The target was the gliding motility lipoprotein GldH: MKKILIVNFCLFILVSCNQSNIYTNYFSFSDNIWHSDSSIVFDFNSRDNKSLNFNLIISYSNNYPFQNIYTSYSLLDSSKNILKSNMIELELFEKKYGYPLGDGILKDFTVDTLIINSLGVKRNANYKLLVKHSMREIQLKGINRIALEIEK

The starting design was a 91-residue minibinder: SELDLTEEEFEEAKERVKRVLEEMGFEEGDFIYILRRLVFLGNGYFSGIPEVEIPEEDAEDLVRILKSEDPEEIRELARRVLERHRRDRAQ

This is the structural model for those sequences.
């Protein structure tokens, strides 16, 4: 009797999932270099949703040379019309002492930023998010990965 | 203080210092602090535009660390930099 109840309780815990996420993908840089003319492309379908939230996730090294990163993004519809475009500044290290502001252990850290909130979309439509760095470096070193998470 | 290293020499020196500091058993926060100070020092020197202002006393010790081949000197200088950091945080 008690063993059956414990097993059933554990099964309920395992079913708990994040149901609001509709898209997750990432790009990892070989040799940890992000070239200034390289756009990271995320293709997704809106499915049965009319409003979406976009989170940009940046994973970086403790060896990243700057305090911050400028990042530009453009959201395109299937006809390549620009629906949203912006440049944002993200602080990766604290200014006074230089401690990493991202979450992580040892030498790799991650920041998660809501870049687009409650964007109106057409149902069952294809979209494209383009992401570039806007630092002055041609070869930006120390960024390990760019990820996109989209939530309804 | 003059860094007087090429970028390649700086990266090699930084890796040498990292290995010495790992052997000291520093807490992760202290290890990260020293390495970040070295990165900011180098970036300011090679770019000419410092991201973070490093006090002259710390910069002098950090330059000596980068130029040293003596692990005991590196450890003592790192302790000096960390002690100043701890005093500054306590205020």
């Amino acid at each position: 009797m008690k063993k059956i109840l414990i097993v059933n309780f554990c099964l309920f815990i395992l079913v708990s999932c994040n149901q609001s996420n509709i898209y997750t993908n990432y790009f990892s840089f070989s040799d940890n270099i992000w070239h200034s003319d390289s756009s990271i492309v995320f293709d997704f379908n809106s499915r049965d949703n009319k409003s979406l939230n976009f989170n940009l996730i940046i994973s970086y090294s403790n060896n990243y040379p700057f305090q911050n990163i400028y990042t530009s993004y453009s959201l395109l519809d299937s006809s390549k019309n620009i629906l949203k475009s912006n440049m944002i500044e993200l602080e990766l290290f604290e200014k006074k002492y230089g401690y990493p502001l991202g979450d992580g252990i040892l030498k790799d850290f991650t920041v998660d930023t809501l870049i687009i909130n409650s964007l109106g979309v057409k149902r069952n439509a294809n979209y494209k998010l383009l992401v570039k760095h806007s630092m002055r470096e041609i070869q930006l070193k120390g960024i390990n990965r760019i990820a996109l998470e989209i939530e309804k | 203080s003059e860094l007087d290293l090429t970028e390649e020499e700086f990266e090699e020196a930084k890796e040498r210092v990292k290995r010495v500091l790992e052997e000291m058993g520093f807490e992760e926060g202290d290890f990260i602090y020293i390495l970040r100070r070295l990165v900011f020092l180098g970036n300011g020197y090679f770019s000419g535009i410092p991201e973070v202002e490093i006090p002259e006393e710390d910069a002098e010790d950090l330059v000596r660390i980068l130029k040293s081949e003596d692990p005991e000197e590196i450890r003592e200088l790192a302790r000096r930099v960390l002690e100043r950091h701890r005093r500054d945080r306590a205020q």

The site on GldH consisted mostly of loops: Asn62 to Gln67, an aromatic-rich stretch from Phe93 to Pro100, and Ile105 to Lys107, with Phe109 on a strand. The binder set helix 2 against them, flanked by helices 1 and 4 and a loop. All structures and effects on binding described here were computed, and none was tested experimentally. Each step was compared with the reference, the best design up to that point.

## Step 1: Tyr33Lys + Val39Asn

On binder helix 2, Tyr33 lay against target Tyr97 and Tyr99, while Val39 grazed the target's Asn62–Pro65 stretch. The calculation strongly disfavored the pair. No reliable complex emerged; lost aromatic packing was a plausible cause, but neither substitution was tested alone.

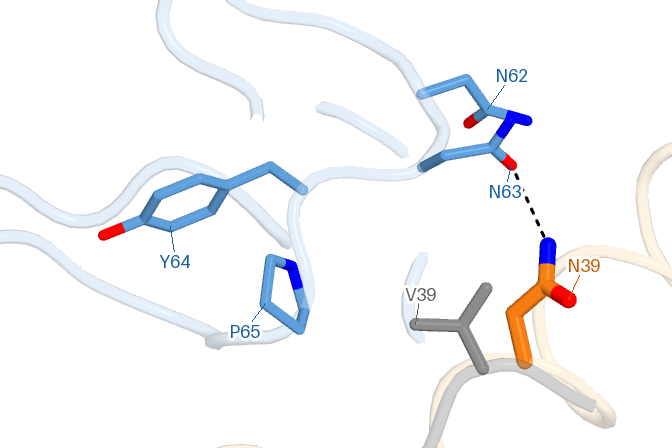
Val39Asn near target Asn62 to Pro65, with the old side chain gray, the new one orange and target residues blue. In every panel, a dashed line is a polar contact in that particular model; the description keeps to bonds found in a majority of the models.

## Step 2: His85Asn

His85, on binder helix 4, touched target Tyr97 and Tyr99 and hydrogen-bonded to the latter. The variant ranked far worse. It could not be placed confidently, suggesting that a small amide could not replace the ring's combination of packing and hydrogen bonding.

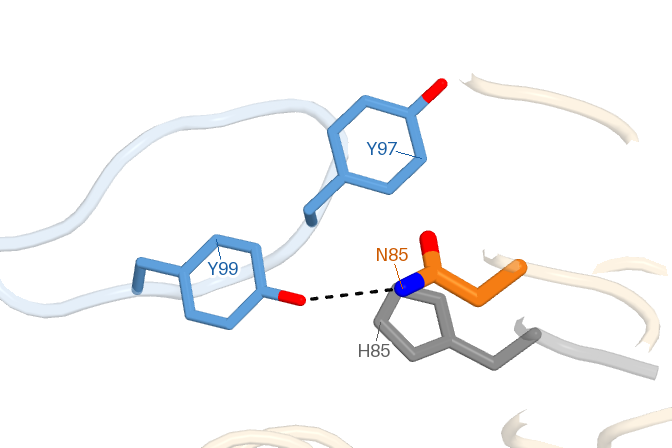
His85Asn beside target Tyr97 and Tyr99.

## Step 3: Glu28Ala + Phe31Arg

In helix 2, binder Glu28 hydrogen-bonded to the backbone of target Leu106, and Phe31 leaned on target Lys107. The predicted effect was negative. The binding geometry became uncertain, perhaps because the pair removed an acid and added a positive charge near that lysine.

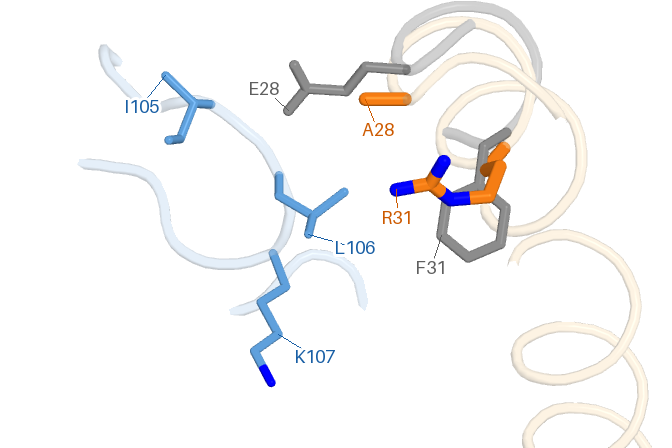
Glu28Ala + Phe31Arg with target Ile105, Leu106 and Lys107.

## Step 4: Leu35Tyr

Binder Leu35, in helix 2, only brushed target Asn62. Tyrosine ranked better and entered the reference. It rested against target Asn62 and Asn63 and hydrogen-bonded to Asn63, so a longer, polar-tipped side chain apparently suited this amide-rich edge.

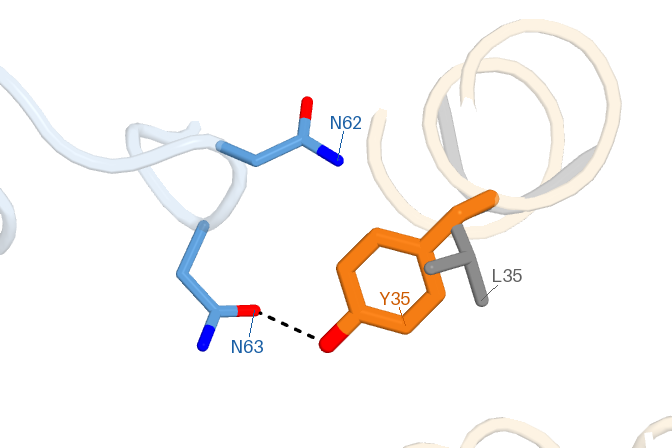
Leu35Tyr beside target Asn62 and Asn63.

## Step 5: Arg37Gln + Asp88Pro

Binder Arg37 in helix 2 hydrogen-bonded to the backbone of target Lys96, and Asp88 in helix 4 to target Tyr97. Together the substitutions ranked far worse. No dependable pose remained. Both bonds may have gone, and proline may also have distorted helix 4.

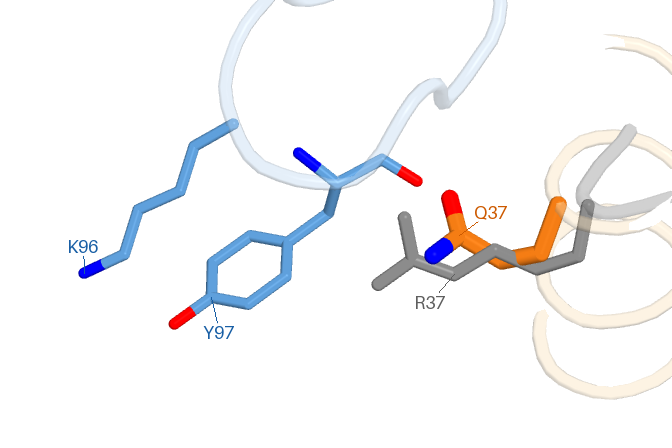
Arg37Gln near target Lys96 and Tyr97.

## Step 6: Arg36Asp

From helix 2, binder Arg36 hydrogen-bonded to the target backbone at Asn62 and Tyr64 and lay against target Phe93. The predicted effect was strongly negative. The model gave no trustworthy arrangement, probably because a short carboxylate could neither reach nor donate hydrogen bonds to backbone carbonyls.

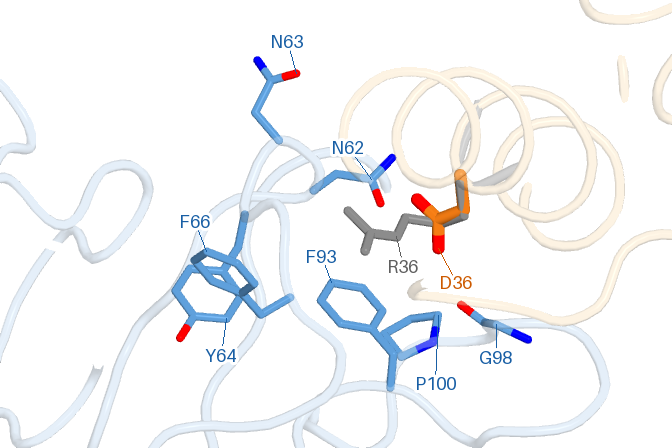
Arg36Asp, laid onto the earlier design's pose, near target Asn62, Tyr64 and Phe93.

## Step 7: Arg36Val

The same binder arginine, with its bonds to the target backbone, was replaced by valine. This design ranked worse. Valine kept a defined pose, touching target Phe93 and Gly98 while neighboring contacts shifted. Nonpolar packing seemed to preserve part of arginine's role, which would explain a milder penalty than aspartate's.

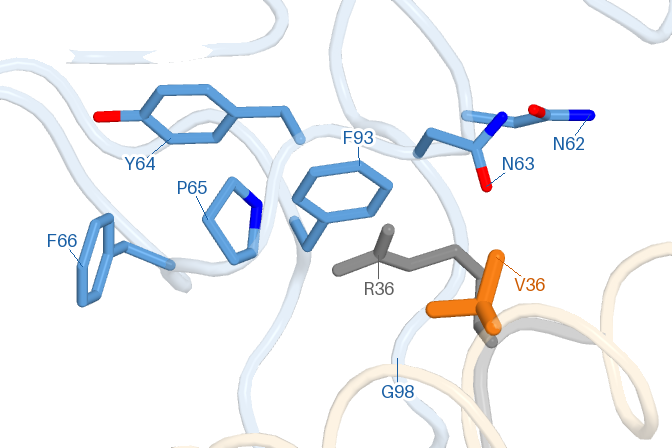
Arg36Val with target Asn62, Tyr64, Phe93 and Gly98.

## Step 8: Glu28Asp + Asn43Asp + Glu51Lys

Binder Glu28 contacted target Ile105 and Leu106, and Asn43 in helix 2 met target Pro65 and Phe66. Glu51, in a binder loop, touched target Phe66 and bonded to the Gln67 backbone. The combination was heavily disfavored. Without a credible pose, altered charge around target Phe66 was only one possible explanation.

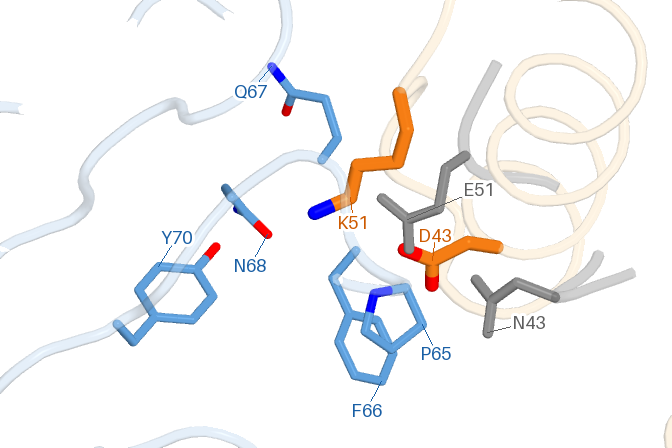
Asn43Asp + Glu51Lys near target Pro65, Phe66 and Gln67.

## Step 9: Asp88Ala

Binder Asp88, the hydrogen-bond partner of target Tyr97, was now changed alone. The calculation disfavored alanine. It made no persistent target contact, suggesting that the aspartate's bond was useful in itself.

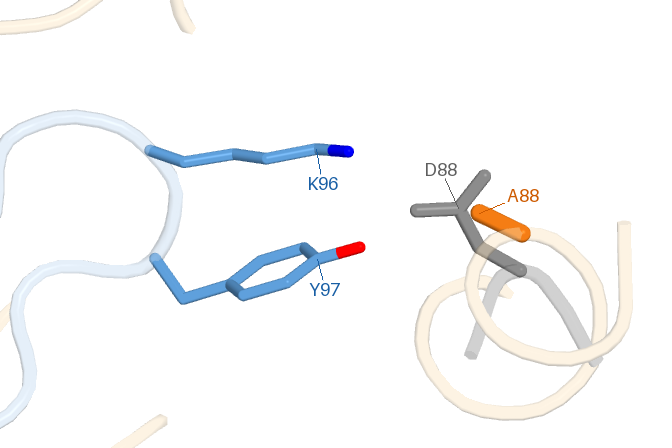
Asp88Ala beside target Lys96 and Tyr97.

## Step 10: Lys18Leu + Gly29Gln

Binder Lys18, on helix 1, held its positive charge near target Lys107; Gly29, on helix 2, scarcely reached target Tyr99. The predicted effect was positive, and both were carried forward. Neither new side chain made much contact, so relief of repulsion was a likely, though unisolated, reason. Elsewhere, binder Lys14 replaced Tyr35 in bonding to target Asn63, and binder Ile32 gained contact with target Leu106.

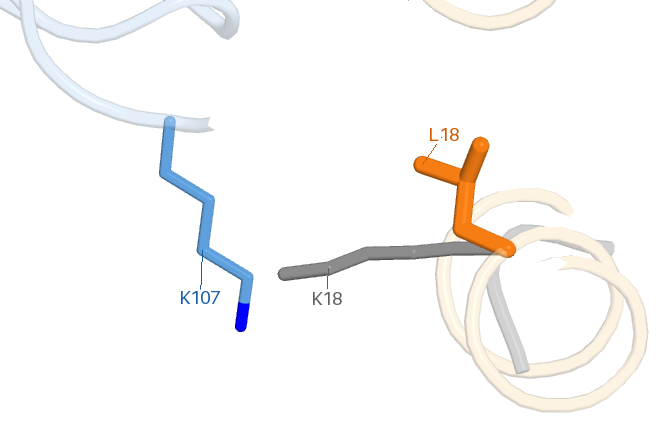
Lys18Leu near target Lys107.

## Step 11: Pro50Arg

Pro50 sat in a binder loop without lasting target contact. The ranking was essentially unchanged, and the reference stayed. Arginine found no partner either, and the loss of some helix 2 contacts carried no evident cost.

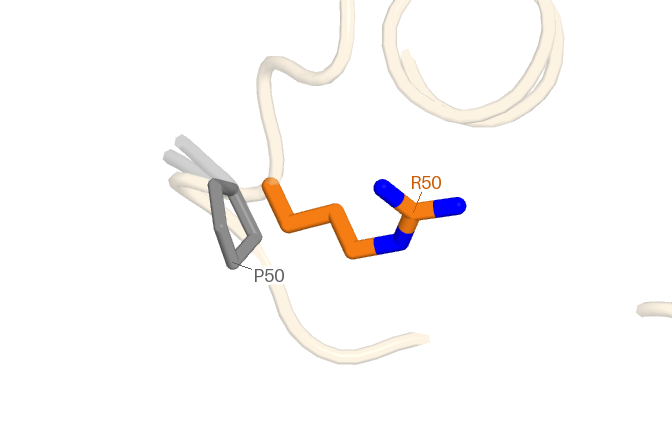
Pro50Arg, with no target residue close enough to draw.

## Step 12: Glu28Ile + Glu51Ile

Binder Glu28 still bonded to the backbone of target Leu106, and Glu51 rested on target Phe66. The isoleucines ranked worse. Ile51 retained its neighbor, but Ile28 only skimmed the target, and binder Ile32 lost touch with target Phe109. Looser contact on that side may have contributed.

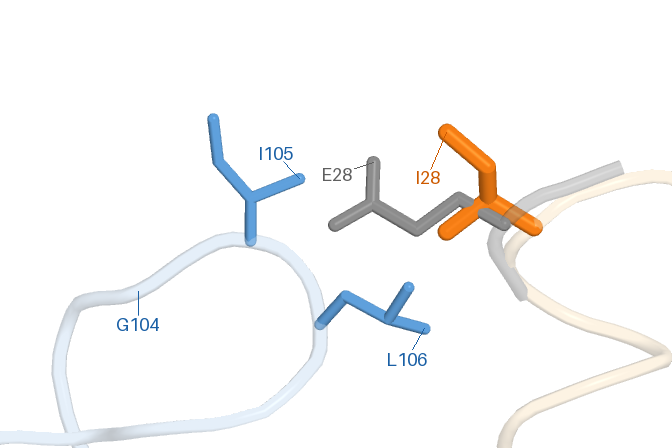
Glu28Ile beside target Gly104, Ile105 and Leu106.

## Step 13: Glu22Leu + Glu28Asp + Phe31Ile

Binder Glu22, on helix 1, formed a salt bridge with target Lys107, while Glu28 and Phe31 both engaged target Leu106. The calculation favored the set, which became the reference. Leu22 and Ile31 now packed around Leu106, and binder Glu11 gained a hydrogen bond to target Asn63. Hydrophobic enclosure plausibly outweighed losing the salt bridge and Glu28's backbone bond, although individual contributions were unresolved.

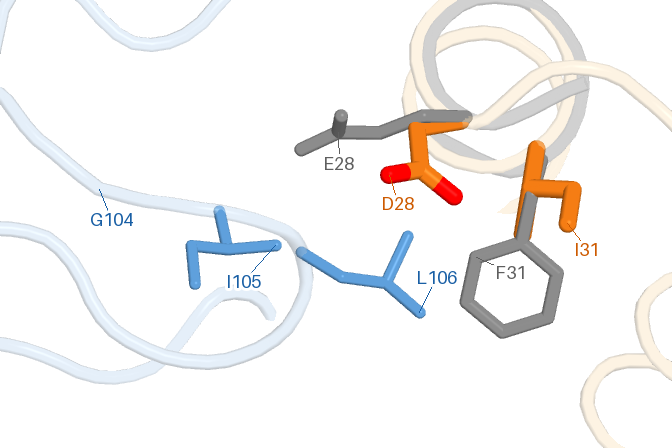
Glu28Asp + Phe31Ile with target Gly104, Ile105 and Leu106.

## Step 14: Tyr33Met + Val39Glu + Asn43Asp

Along helix 2, binder Tyr33 met target Tyr97 and Tyr99, Val39 sat on target Pro65, and Asn43 lightly touched target Pro65 and Phe66. A large negative effect was predicted. No convincing complex formed, possibly reflecting the missing aromatic ring, the acids beside a nonpolar patch, or both.

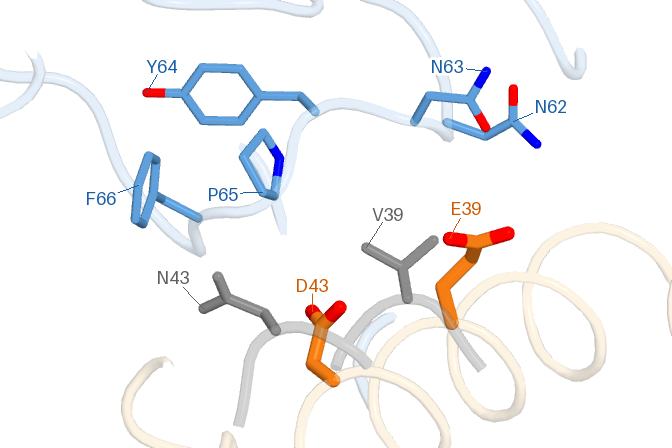
Val39Glu + Asn43Asp near target Asn62 to Phe66.

## Step 15: Ile32Met + Pro50Arg

Binder Ile32, in helix 2, nestled among target Pro100, Leu106 and Phe109; binder Pro50 still had no steady partner. The pair ranked better and was kept. Met32 preserved those contacts and also reached target Asn62. Binder Arg36 gained a hydrogen bond to target Gln67, and Asn43 to the backbone of target Pro65, while binder Ile49 replaced Glu51 against target Phe66. Since Arg50 made no steady contact and had been neutral alone, the longer, flexible methionine probably supplied the gain.

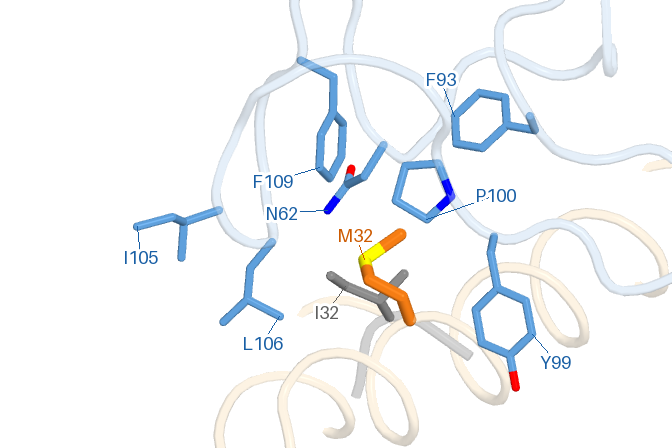
Ile32Met among target Asn62, Pro100, Leu106 and Phe109.

## The resulting design

The best design carried Lys18Leu + Glu22Leu + Glu28Asp + Gly29Gln + Phe31Ile + Ile32Met + Leu35Tyr + Pro50Arg. It ranked far better than the start, with a confidently predicted interface.

Its sequence was: SELDLTEEEFEEAKERVLRVLLEMGFEDQDIMYIYRRLVFLGNGYFSGIREVEIPEEDAEDLVRILKSEDPEEIRELARRVLERHRRDRAQ

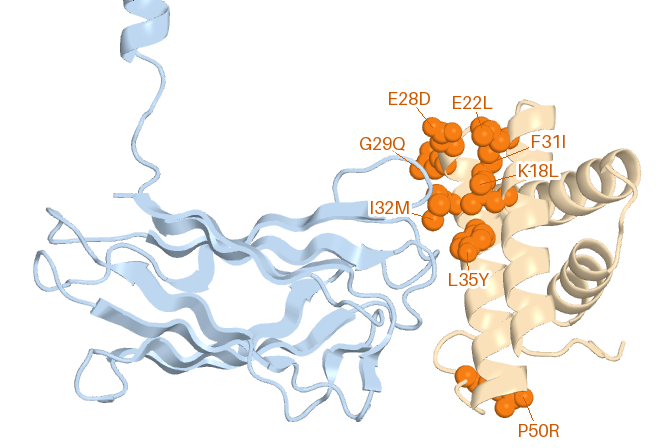
The final complex, with the target pale blue, the binder pale orange and side chains that differ from the start as orange spheres.

## What GldH wanted from a binder

The predictions favored an interface carried by binder helix 2. At its center, Arg36 supplied a long hydrogen-bond donor for the backbone of the target's Asn62 loop, and Tyr35 laid a polar aromatic against target Asn62 and Asn63. Toward target Leu106, the better designs presented nonpolar side chains: Leu22, Ile31 and Met32. Against target Tyr97 and Tyr99, the calculation favored keeping the ring of binder His85 and the hydrogen-bonding Asp88, and probably the aromatic Tyr33, which was never changed alone.

The predictions argued against a short or acidic residue at binder position 36. Less certainly, because these substitutions came in groups, they also argued against positive charge near target Lys107, proline in helix 4, and acids at binder positions 39 and 43, where the best design kept valine and asparagine beside target Pro65.